Refining a minibinder against a DUF3568 family protein

The target is a DUF3568 family protein from Myxococcia, possibly one domain of it: MSRPNRPTCAAAPALLVAALGALAPSRAAADAEATFTYEHDIVWSTAVRLLRVDLGYEIAEQDRENGYLLFVIRENGREYRGAVEFVRGSGERGLPVVELRVRVTGQPRSTEETILRRLRTKLRDDYGLPPRPPAAPPPPPEQPPAPETSPPAGAAG

The starting minibinder is: PREGETPEEHERREERRERRMRRMLRAIKAEYARRREAIRRNGLGEDAAAEAQRMFRQAILRMIAAV

Here is the predicted structure of the unmutated complex.
């Protein structure tokens, strides 16, 4: 019975959620998102090369310290501006995790998703498979033993 | 380029857009730096730092939509 009474019991009240969620709490399809289990510097440099070299986009601004890139797509005499955000995440058991969000103004979401998909392929080609890509729902940290029943919501691999 | 726009007019319009974006970005970065300094000076914790970074990222995305 070693339940410390004081930690976490601050029970972050649902009040915060109510105040913020007055409108659409989840922005359906606002930005394309993906999670990568590689070191931040590897994901960063690979993304820059993908955008600049493979896709031929102009990089307008790089700020690794704050974790964003600004880029421009030039097609058919038009310019479409985009951003990539790099957010360090908390991976299982200390694995490096980087969450990316891509937004390109004036382009369909498939453009954003294609960028992320090509980045995943390039990372795999250059650095091999990640140790364990996260399943759709991440398991809780520091948990009792892995699931005893084996309904594989995330089939292995 | 827009209908009826010469290449020279297009270039000037893009230059104005670029200057506007740089000004917005500089202002966003300055506000973020001030907020980070205030957090450090007042000994606020990681929750405040994460909030400031989230607000900074949201401002960047808003800037992209506005240019």
């Amino acid at each position: 019975m070693s339940r410390p009474n004081r930690p976490t019991c601050a029970a972050a009240p649902a009040l915060l959620v109510a105040a913020l969620g007055a409108l659409a709490p989840s922005r359906a399809a606002a930005d394309a998102e993906a999670t990568f289990t590689y070191e931040h510097d590897i994901v960063w440099s690979t993304a820059v090369r993908l955008l600049r070299v493979d896709l031929g986009y102009e990089i307008a601004e790089q700020d690794r310290e704050n974790g964003y890139l600004l880029f421009v797509i030039r097609e058919n005499g038009r310019e479409y501006r985009g951003a990539v955000e790099f957010v360090r995440g908390s991976g299982e058991r200390g694995l490096p995790v980087v969450e990316l969000r891509v937004r390109v103004t004036g382009q369909p979401r498939s453009t954003e998703e294609t960028i992320l998909r090509r980045l995943r392929t390039k990372l795999r080609d250059d650095y091999g498979l990640p140790p364990r890509p996260p399943a759709a729902p991440p398991p809780p940290p520091e948990q009792p033993p892995a699931p005893e029943t084996s309904p594989p919501a995330g089939a292995a691999g | 380029p827009r209908e009826g726009e010469t290449p020279e007019e297009h270039e000037r319009r893009e230059e104005r857009r670029e200057r506007r974006m740089r000004r917005m970005l500089r202002a966003i970065k300055a506000e973020y730096a001030r907020r980070r300094e205030a957090i450090r000076r007042n000994g606020l914790g990681e929750d405040a730092a994460a909030e400031a970074q989230r607000m900074f990222r949201q401002a960047i995305l808003r800037m992209i939509a506005a240019v």

Every structure and binding outcome here is computed, and none has been measured.

The first round makes the mutation Pro1Leu at the binder's N-terminus, where proline rests against the target's Gly77. The variant is predicted to match the starting design, which remains the baseline. Leu1 forms a backbone-to-backbone hydrogen bond with Gly77, but this contact at a probably mobile chain end seems to add little.

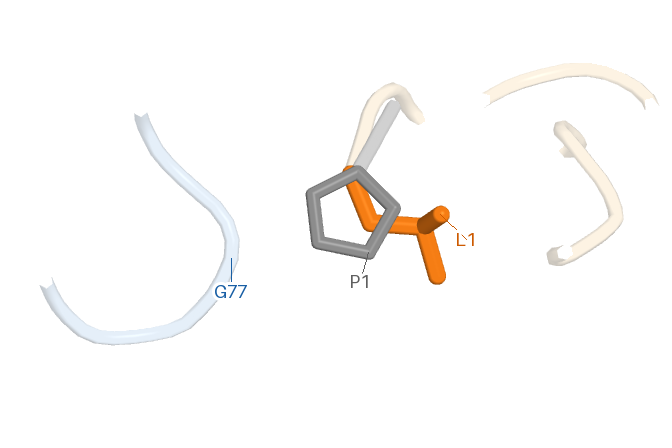
Pro1Leu beside target Gly77, with the old side chain gray, the new one orange and target residues blue. Dashes in these pictures mark polar contacts in a single prediction; some don't hold up in repeat predictions, and the text doesn't count them.

Next, Lys29Ile is paired with Ile64Leu. Lys29, in helix 1, forms salt bridges with target Glu61 and Asp63 and a hydrogen bond with Tyr68. Ile64, in helix 2, lies against target Leu70, Arg81, Gly82 and Ala83. The predicted effect on binding is detrimental. The variant cannot be placed reliably on the target, so its contacts are unknown, and either the lost charge or the altered shape could be responsible.

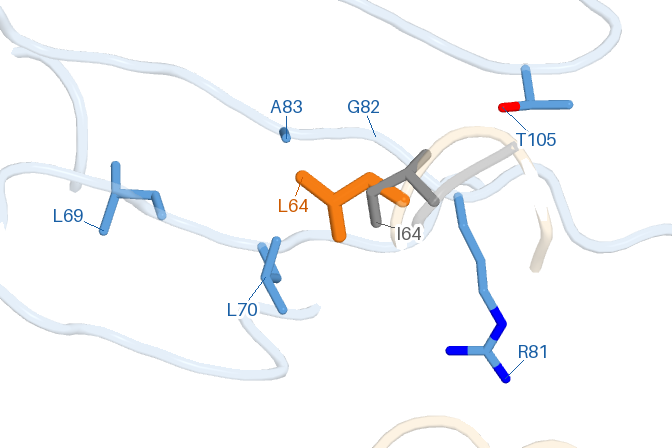
Ile64Leu, overlaid on the earlier pose, near target Leu70, Arg81, Gly82 and Ala83.

Glu18Trp replaces a helix 1 glutamate that pairs with target Arg81. This variant is expected to bind worse, and its position on the target is uncertain. Tryptophan cannot make the salt bridge, and its bulk may also be hard to accommodate.

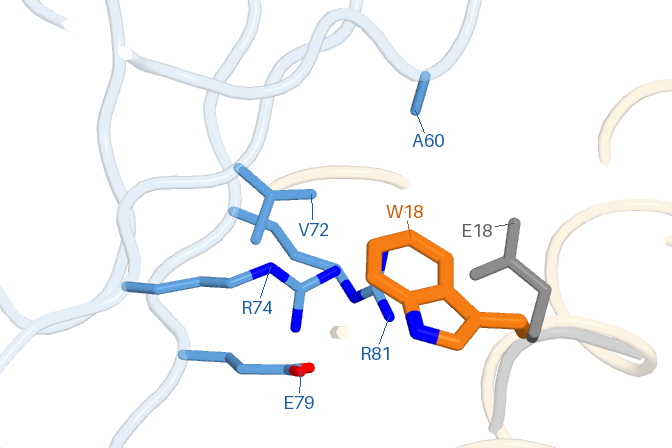
Glu18Trp, overlaid on the earlier pose, near target Arg74, Glu79 and Arg81.

Round four combines Tyr32Phe and Val67Ala. Tyr32, in helix 1, touches target Asn66, while the C-terminal Val67 leans on target Arg81. The pair is predicted to underperform the baseline and gives no dependable pose. One mutation removes a hydroxyl and the other trims a nonpolar side chain, but their effects cannot be separated.

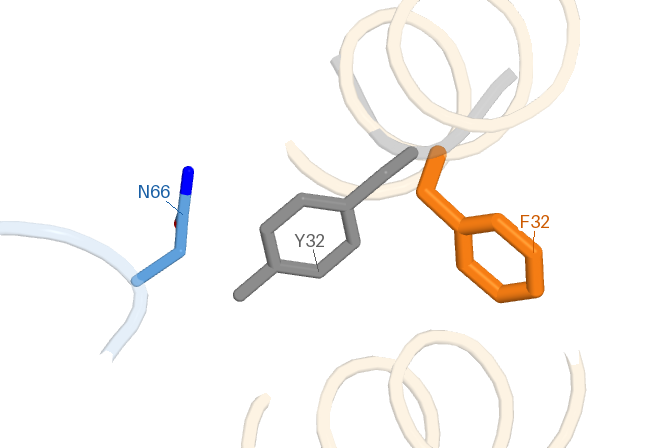
Tyr32Phe, overlaid on the earlier pose, beside target Asn66.

Lys29Met changes only the lysine that bonds with target Glu61, Asp63 and Tyr68. The modelled effect on binding is unfavorable, and the binder's placement becomes doubtful. Methionine is similarly long and flexible but uncharged, which suggests that this acidic patch needs the lysine's charged tip.

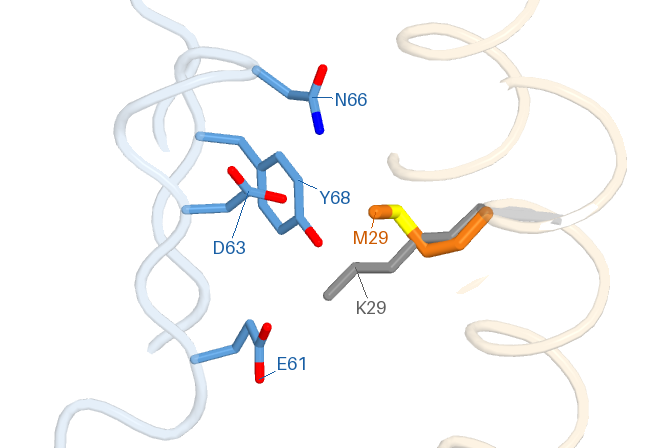
Lys29Met, overlaid on the earlier pose, near target Glu61, Asp63 and Tyr68.

Arg17Ser shortens a helix 1 residue that only grazes target Arg81. The variant is predicted to bind about as well, and the baseline stays. Serine makes similarly marginal contact, so this position seems to contribute little in the current pose.

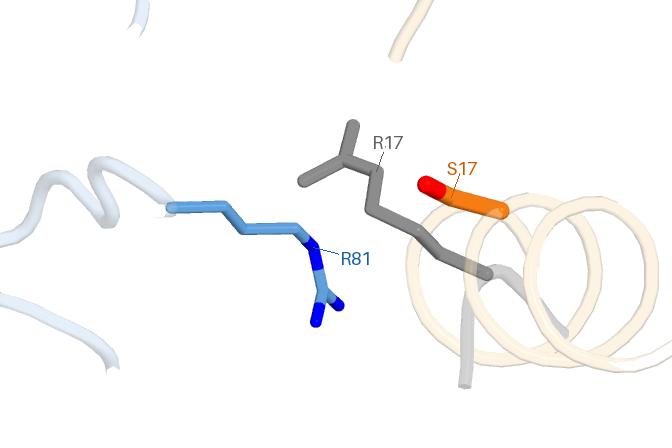
Arg17Ser beside target Arg81.

Round seven makes Phe56Ile and Leu61Ile in helix 2. Phe56 sits against target Asn66 and Tyr68, and Leu61 against target Glu85 and Arg103. The combination is predicted to fall short of the baseline, with no trustworthy pose. Isoleucine keeps both sites nonpolar, but it branches close to the backbone and lacks phenylalanine's flat ring, so shape may matter at one or both.

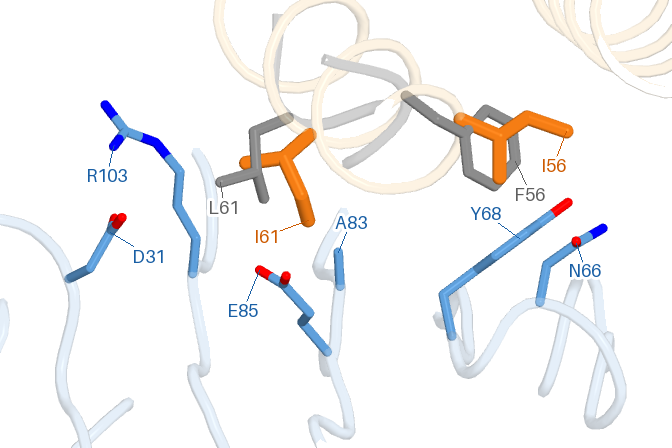
Phe56Ile and Leu61Ile near target Asn66, Tyr68, Glu85 and Arg103.

Phe56His then comes with Ile64Lys, changing the ring that meets target Asn66 and Tyr68 and the side chain that covers target Leu70 and Arg81 through Ala83. The computed effect on binding is detrimental, and the pose is uncertain. Both mutations make nonpolar contacts more polar, and lysine could bring a positive charge close to Arg81, though neither explanation is tested alone.

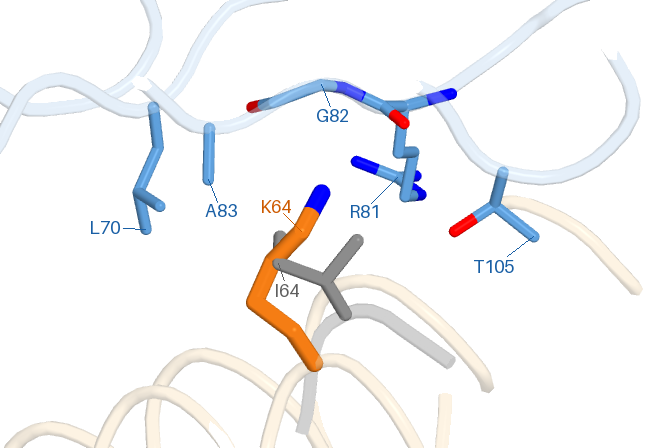
Ile64Lys near target Leu70, Arg81, Gly82 and Ala83.

Leu61Glu and Met63Val alter two helix 2 residues. Leu61 contacts target Glu85 and Arg103, whereas Met63 just brushes target Leu70. The variant is expected to bind less well, and no reliable arrangement emerges. Glutamate might pair with Arg103, but it could also be repelled by Glu85, and the valine may carry a cost of its own.

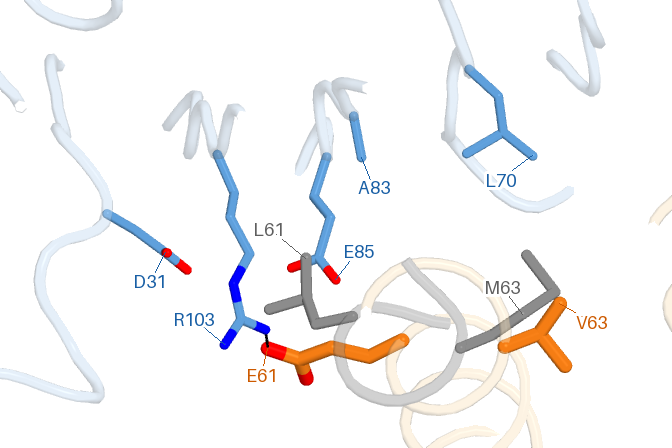
Leu61Glu and Met63Val near target Leu70, Glu85 and Arg103.

Round ten combines Lys29Asp with Leu61Lys, replacing the partner of target Glu61, Asp63 and Tyr68 and the leucine beside target Glu85 and Arg103. The pair is predicted to underperform the baseline and cannot be positioned with confidence. Aspartate would face a patch of its own charge, a plausible penalty that leaves the effect of Leu61Lys unresolved.

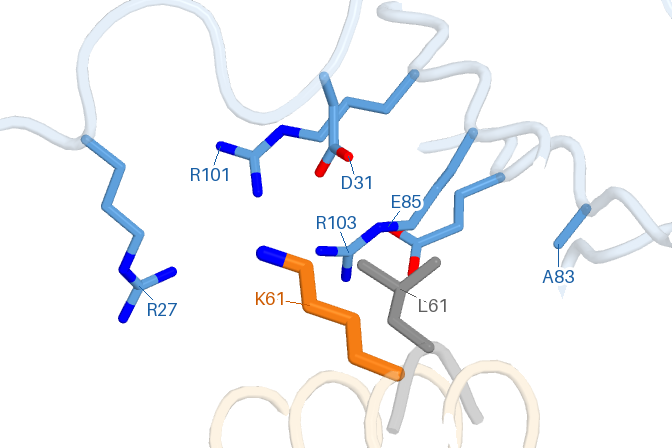
Leu61Lys, overlaid on the earlier pose, near target Glu85, Arg101 and Arg103.

Glu14Met is next paired with Arg57Trp. Glu14, in helix 1, forms a salt bridge with target Arg81 but also lies near the like-charged Glu79. Arg57, in helix 2, rests on target Glu85 and Val87 and pairs with the glutamate's charge. The predicted effect on binding is strongly favorable, and this variant becomes the baseline.

Met14 only skims Glu79, while Trp57 hydrogen bonds to target Asp31 and lies against Asp31, Ala83, Val84, Glu85 and Arg101. The pose shifts: binder Ile64 leaves target Leu70 and reaches Thr105, binder Tyr32 leaves target Asn66, and binder Leu61 leaves target Glu85. A broad ring spread across the target's strands and relief of charge repulsion could both help, so the credit belongs to the pair.

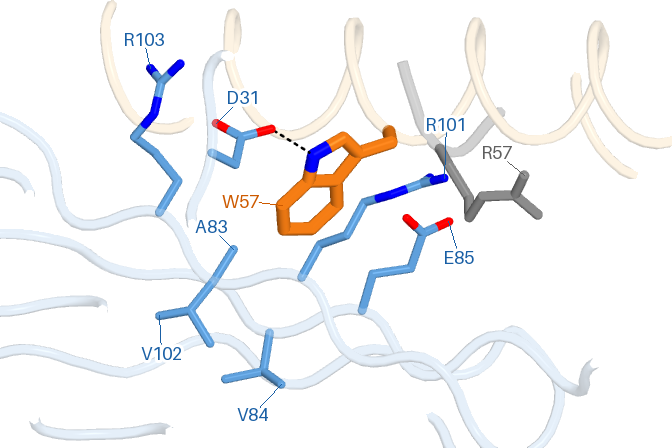
Arg57Trp near target Asp31, Ala83, Val84, Glu85 and Arg101.

Ile64Ala shrinks the side chain that now sits on target Arg81, Gly82 and Thr105. The variant is predicted to bind much worse. Alanine scarcely reaches Arg81 and Thr105 and loses Gly82. Because glycine has no side chain, the binder probably has to supply well-fitted nonpolar bulk to fill this spot.

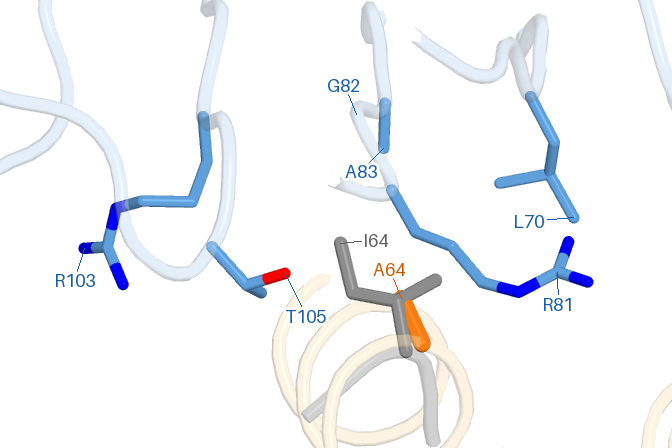
Ile64Ala near target Arg81, Gly82 and Thr105.

Gln53Arg changes a helix 2 glutamine that touches target Val87. It is predicted to outperform the baseline and is carried forward along with Met14 and Trp57. Arg53 hydrogen bonds to the backbone of target Asn66, Gly67 and Phe86, and lies along Glu85 while forming a salt bridge with it. Binder Trp57 stops packing against Asp31 but keeps its hydrogen bond. Arginine probably suits the site because its long arm ends in a broad, charged group that can donate hydrogen bonds in several directions.

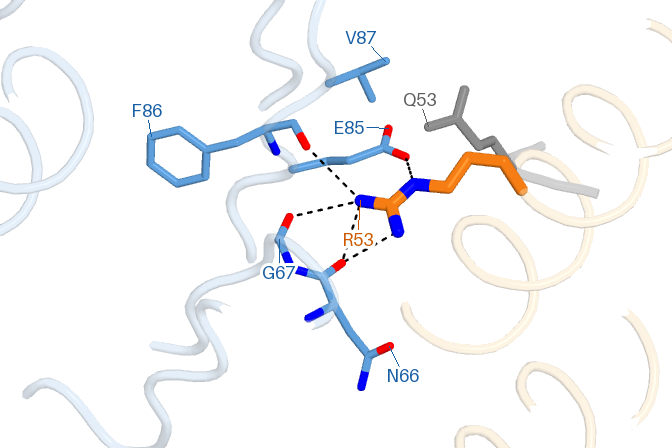
Gln53Arg near target Asn66, Gly67, Glu85 and Phe86.

Round fourteen makes Arg53Ser and Trp57Asp, replacing the arginine that bonds with the target's backbone and Glu85 and the ring that spans target Ala83 through Glu85 and Arg101. The modelled effect on binding is severely detrimental, and no convincing pose remains. Serine is probably too short for the arginine's bonds, while aspartate offers little packing surface and adds negative charge near target Asp31 and Glu85.

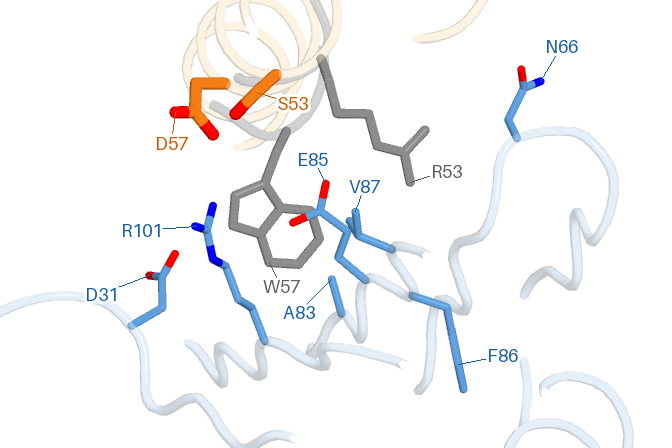
Arg53Ser and Trp57Asp, overlaid on the earlier pose, near target Asp31, Asn66, Glu85 and Arg101.

Leu25Val and Phe56Val change residues that meet target Tyr68 from different helices. Leu25, in helix 1, also touches target Glu61, and Phe56 touches target Asn66. The variant is expected to bind far worse. Val25 keeps only Glu61, and Val56 hardly reaches Tyr68. Binder Lys29 loses its bonds to Asp63 and Tyr68, and binder Arg53 its bond to Asn66. Binder Met63 settles on target Leu70, but binder Glu18 approaches the like-charged target Glu58. Shortening both side chains seems to loosen the whole cluster around Tyr68.

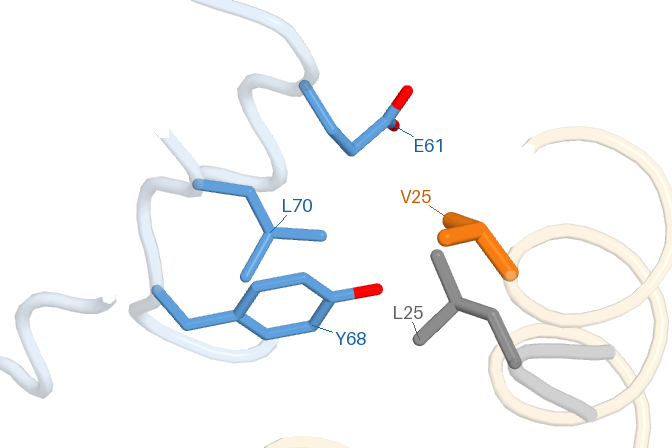
Leu25Val near target Glu61, Tyr68 and Leu70.

Leu25Glu changes that same leucine, against target Glu61 and Tyr68, on its own. It is predicted to match the baseline, which keeps leucine. Glu25 preserves both packing contacts and adds a hydrogen bond to Tyr68, but it sits near the negative Glu61, and binder Glu18 loses its salt bridge with target Arg81. The gain and the costs may roughly cancel.

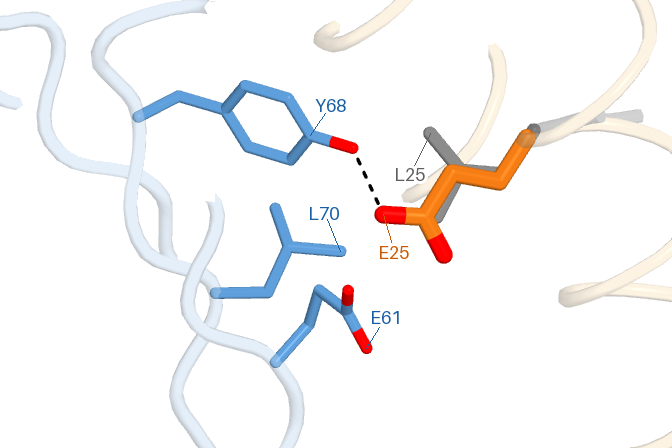
Leu25Glu near target Glu61, Tyr68 and Leu70.

Lys29Ile now comes with Arg53Lys. Lys29 bonds with target Glu61, Asp63 and Tyr68 and also lies against the tyrosine, while Arg53 engages target Glu85 and the backbone of Asn66, Gly67 and Phe86. The computed effect on binding is strongly unfavorable. Ile29 retains only the packing on Tyr68. Lys53 keeps Glu85 and Asn66 but loses Gly67 and Phe86, and binder Glu18 separates from target Arg81. The loss of polar bonds at either mutated site could explain the decline.

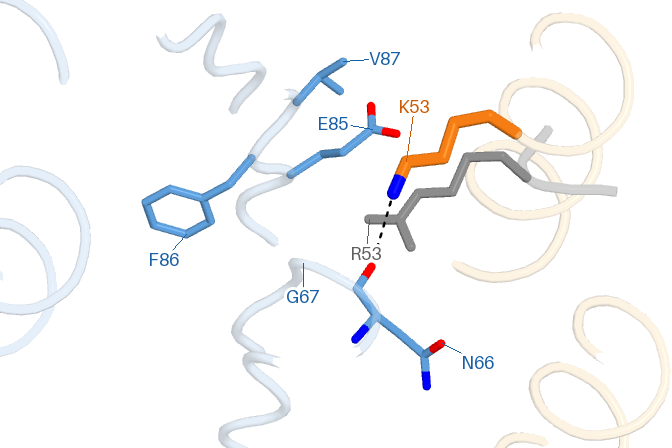
Arg53Lys near target Asn66, Gly67, Glu85 and Phe86.

Round eighteen pairs Leu25His with Ala65Asn. Leu25 rests on target Glu61 and Tyr68, and Ala65, in helix 2, lightly touches target Thr105. The variant is predicted to bind worse. His25 keeps both contacts and hydrogen bonds to Tyr68, Asn65 packs against Thr105, and binder Arg36 gains a hydrogen bond to target Asn66. However, binder Lys29 loses its hydrogen bond to Tyr68, and binder Phe56 leaves Asn66. The new contacts may displace better ones, though this exchange does not clearly explain the result.

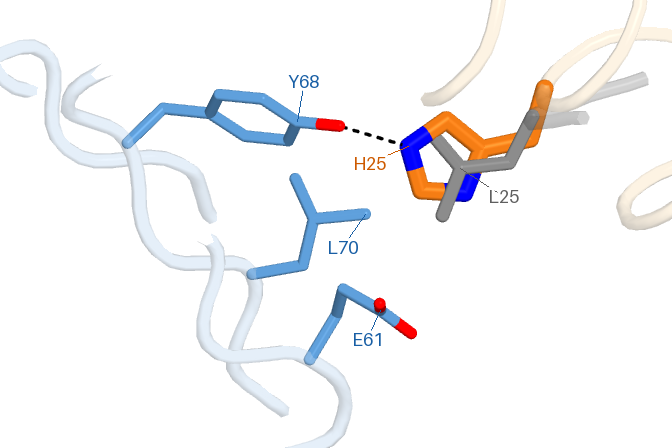
Leu25His near target Glu61, Tyr68 and Leu70.

The best design overall carries Glu14Met, Gln53Arg and Arg57Trp. It is predicted to bind far better than the start, with a confidently modelled interface. Its sequence is: PREGETPEEHERRMERRERRMRRMLRAIKAEYARRREAIRRNGLGEDAAAEARRMFWQAILRMIAAV

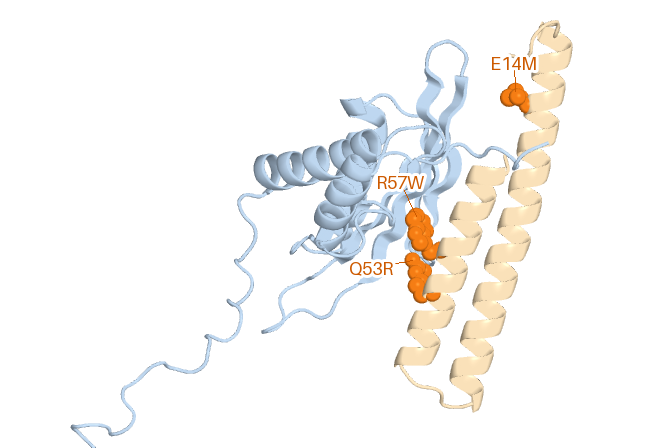
The final complex, with the target pale blue, the binder pale orange and side chains that differ from the start as orange spheres.

For this target, the predictions favor a binder that covers the exposed strands with well-fitted side chains and places positive charges at the acidic sites. On helix 2, they favor arginine at position 53 for target Glu85 and the nearby backbone, and isoleucine at 64 to fill the space over target Arg81, Gly82 and Thr105. Tryptophan at 57 covers target Ala83 through Glu85 and Arg101, although its benefit is seen only together with methionine at 14, which removes a negative charge near target Glu79.

On helix 1, the predictions favor lysine at 29 for target Glu61, Asp63 and Tyr68. Position 25 appears to need enough reach to touch Tyr68, with leucine and glutamate faring alike. Binder Phe56, against that same tyrosine, and binder Leu61, against target Arg103, are worth keeping, though both are changed only in paired mutations. Glutamate is preferred to tryptophan at binder position 18, even if its salt bridge does not always seem essential. Positions 1 and 17 tolerate the mutations tried in the starting pose, but binder Arg17 pairs with target Glu79 in the final one and may matter more there.

The predictions argue against removing the positive charge at 29, shrinking the side chain at 64, or shortening both members of the 25 and 56 or the 53 and 57 pairs. An added hydrogen bond is no guarantee of better predicted binding, so each mutation is best judged together with what its neighbors lose.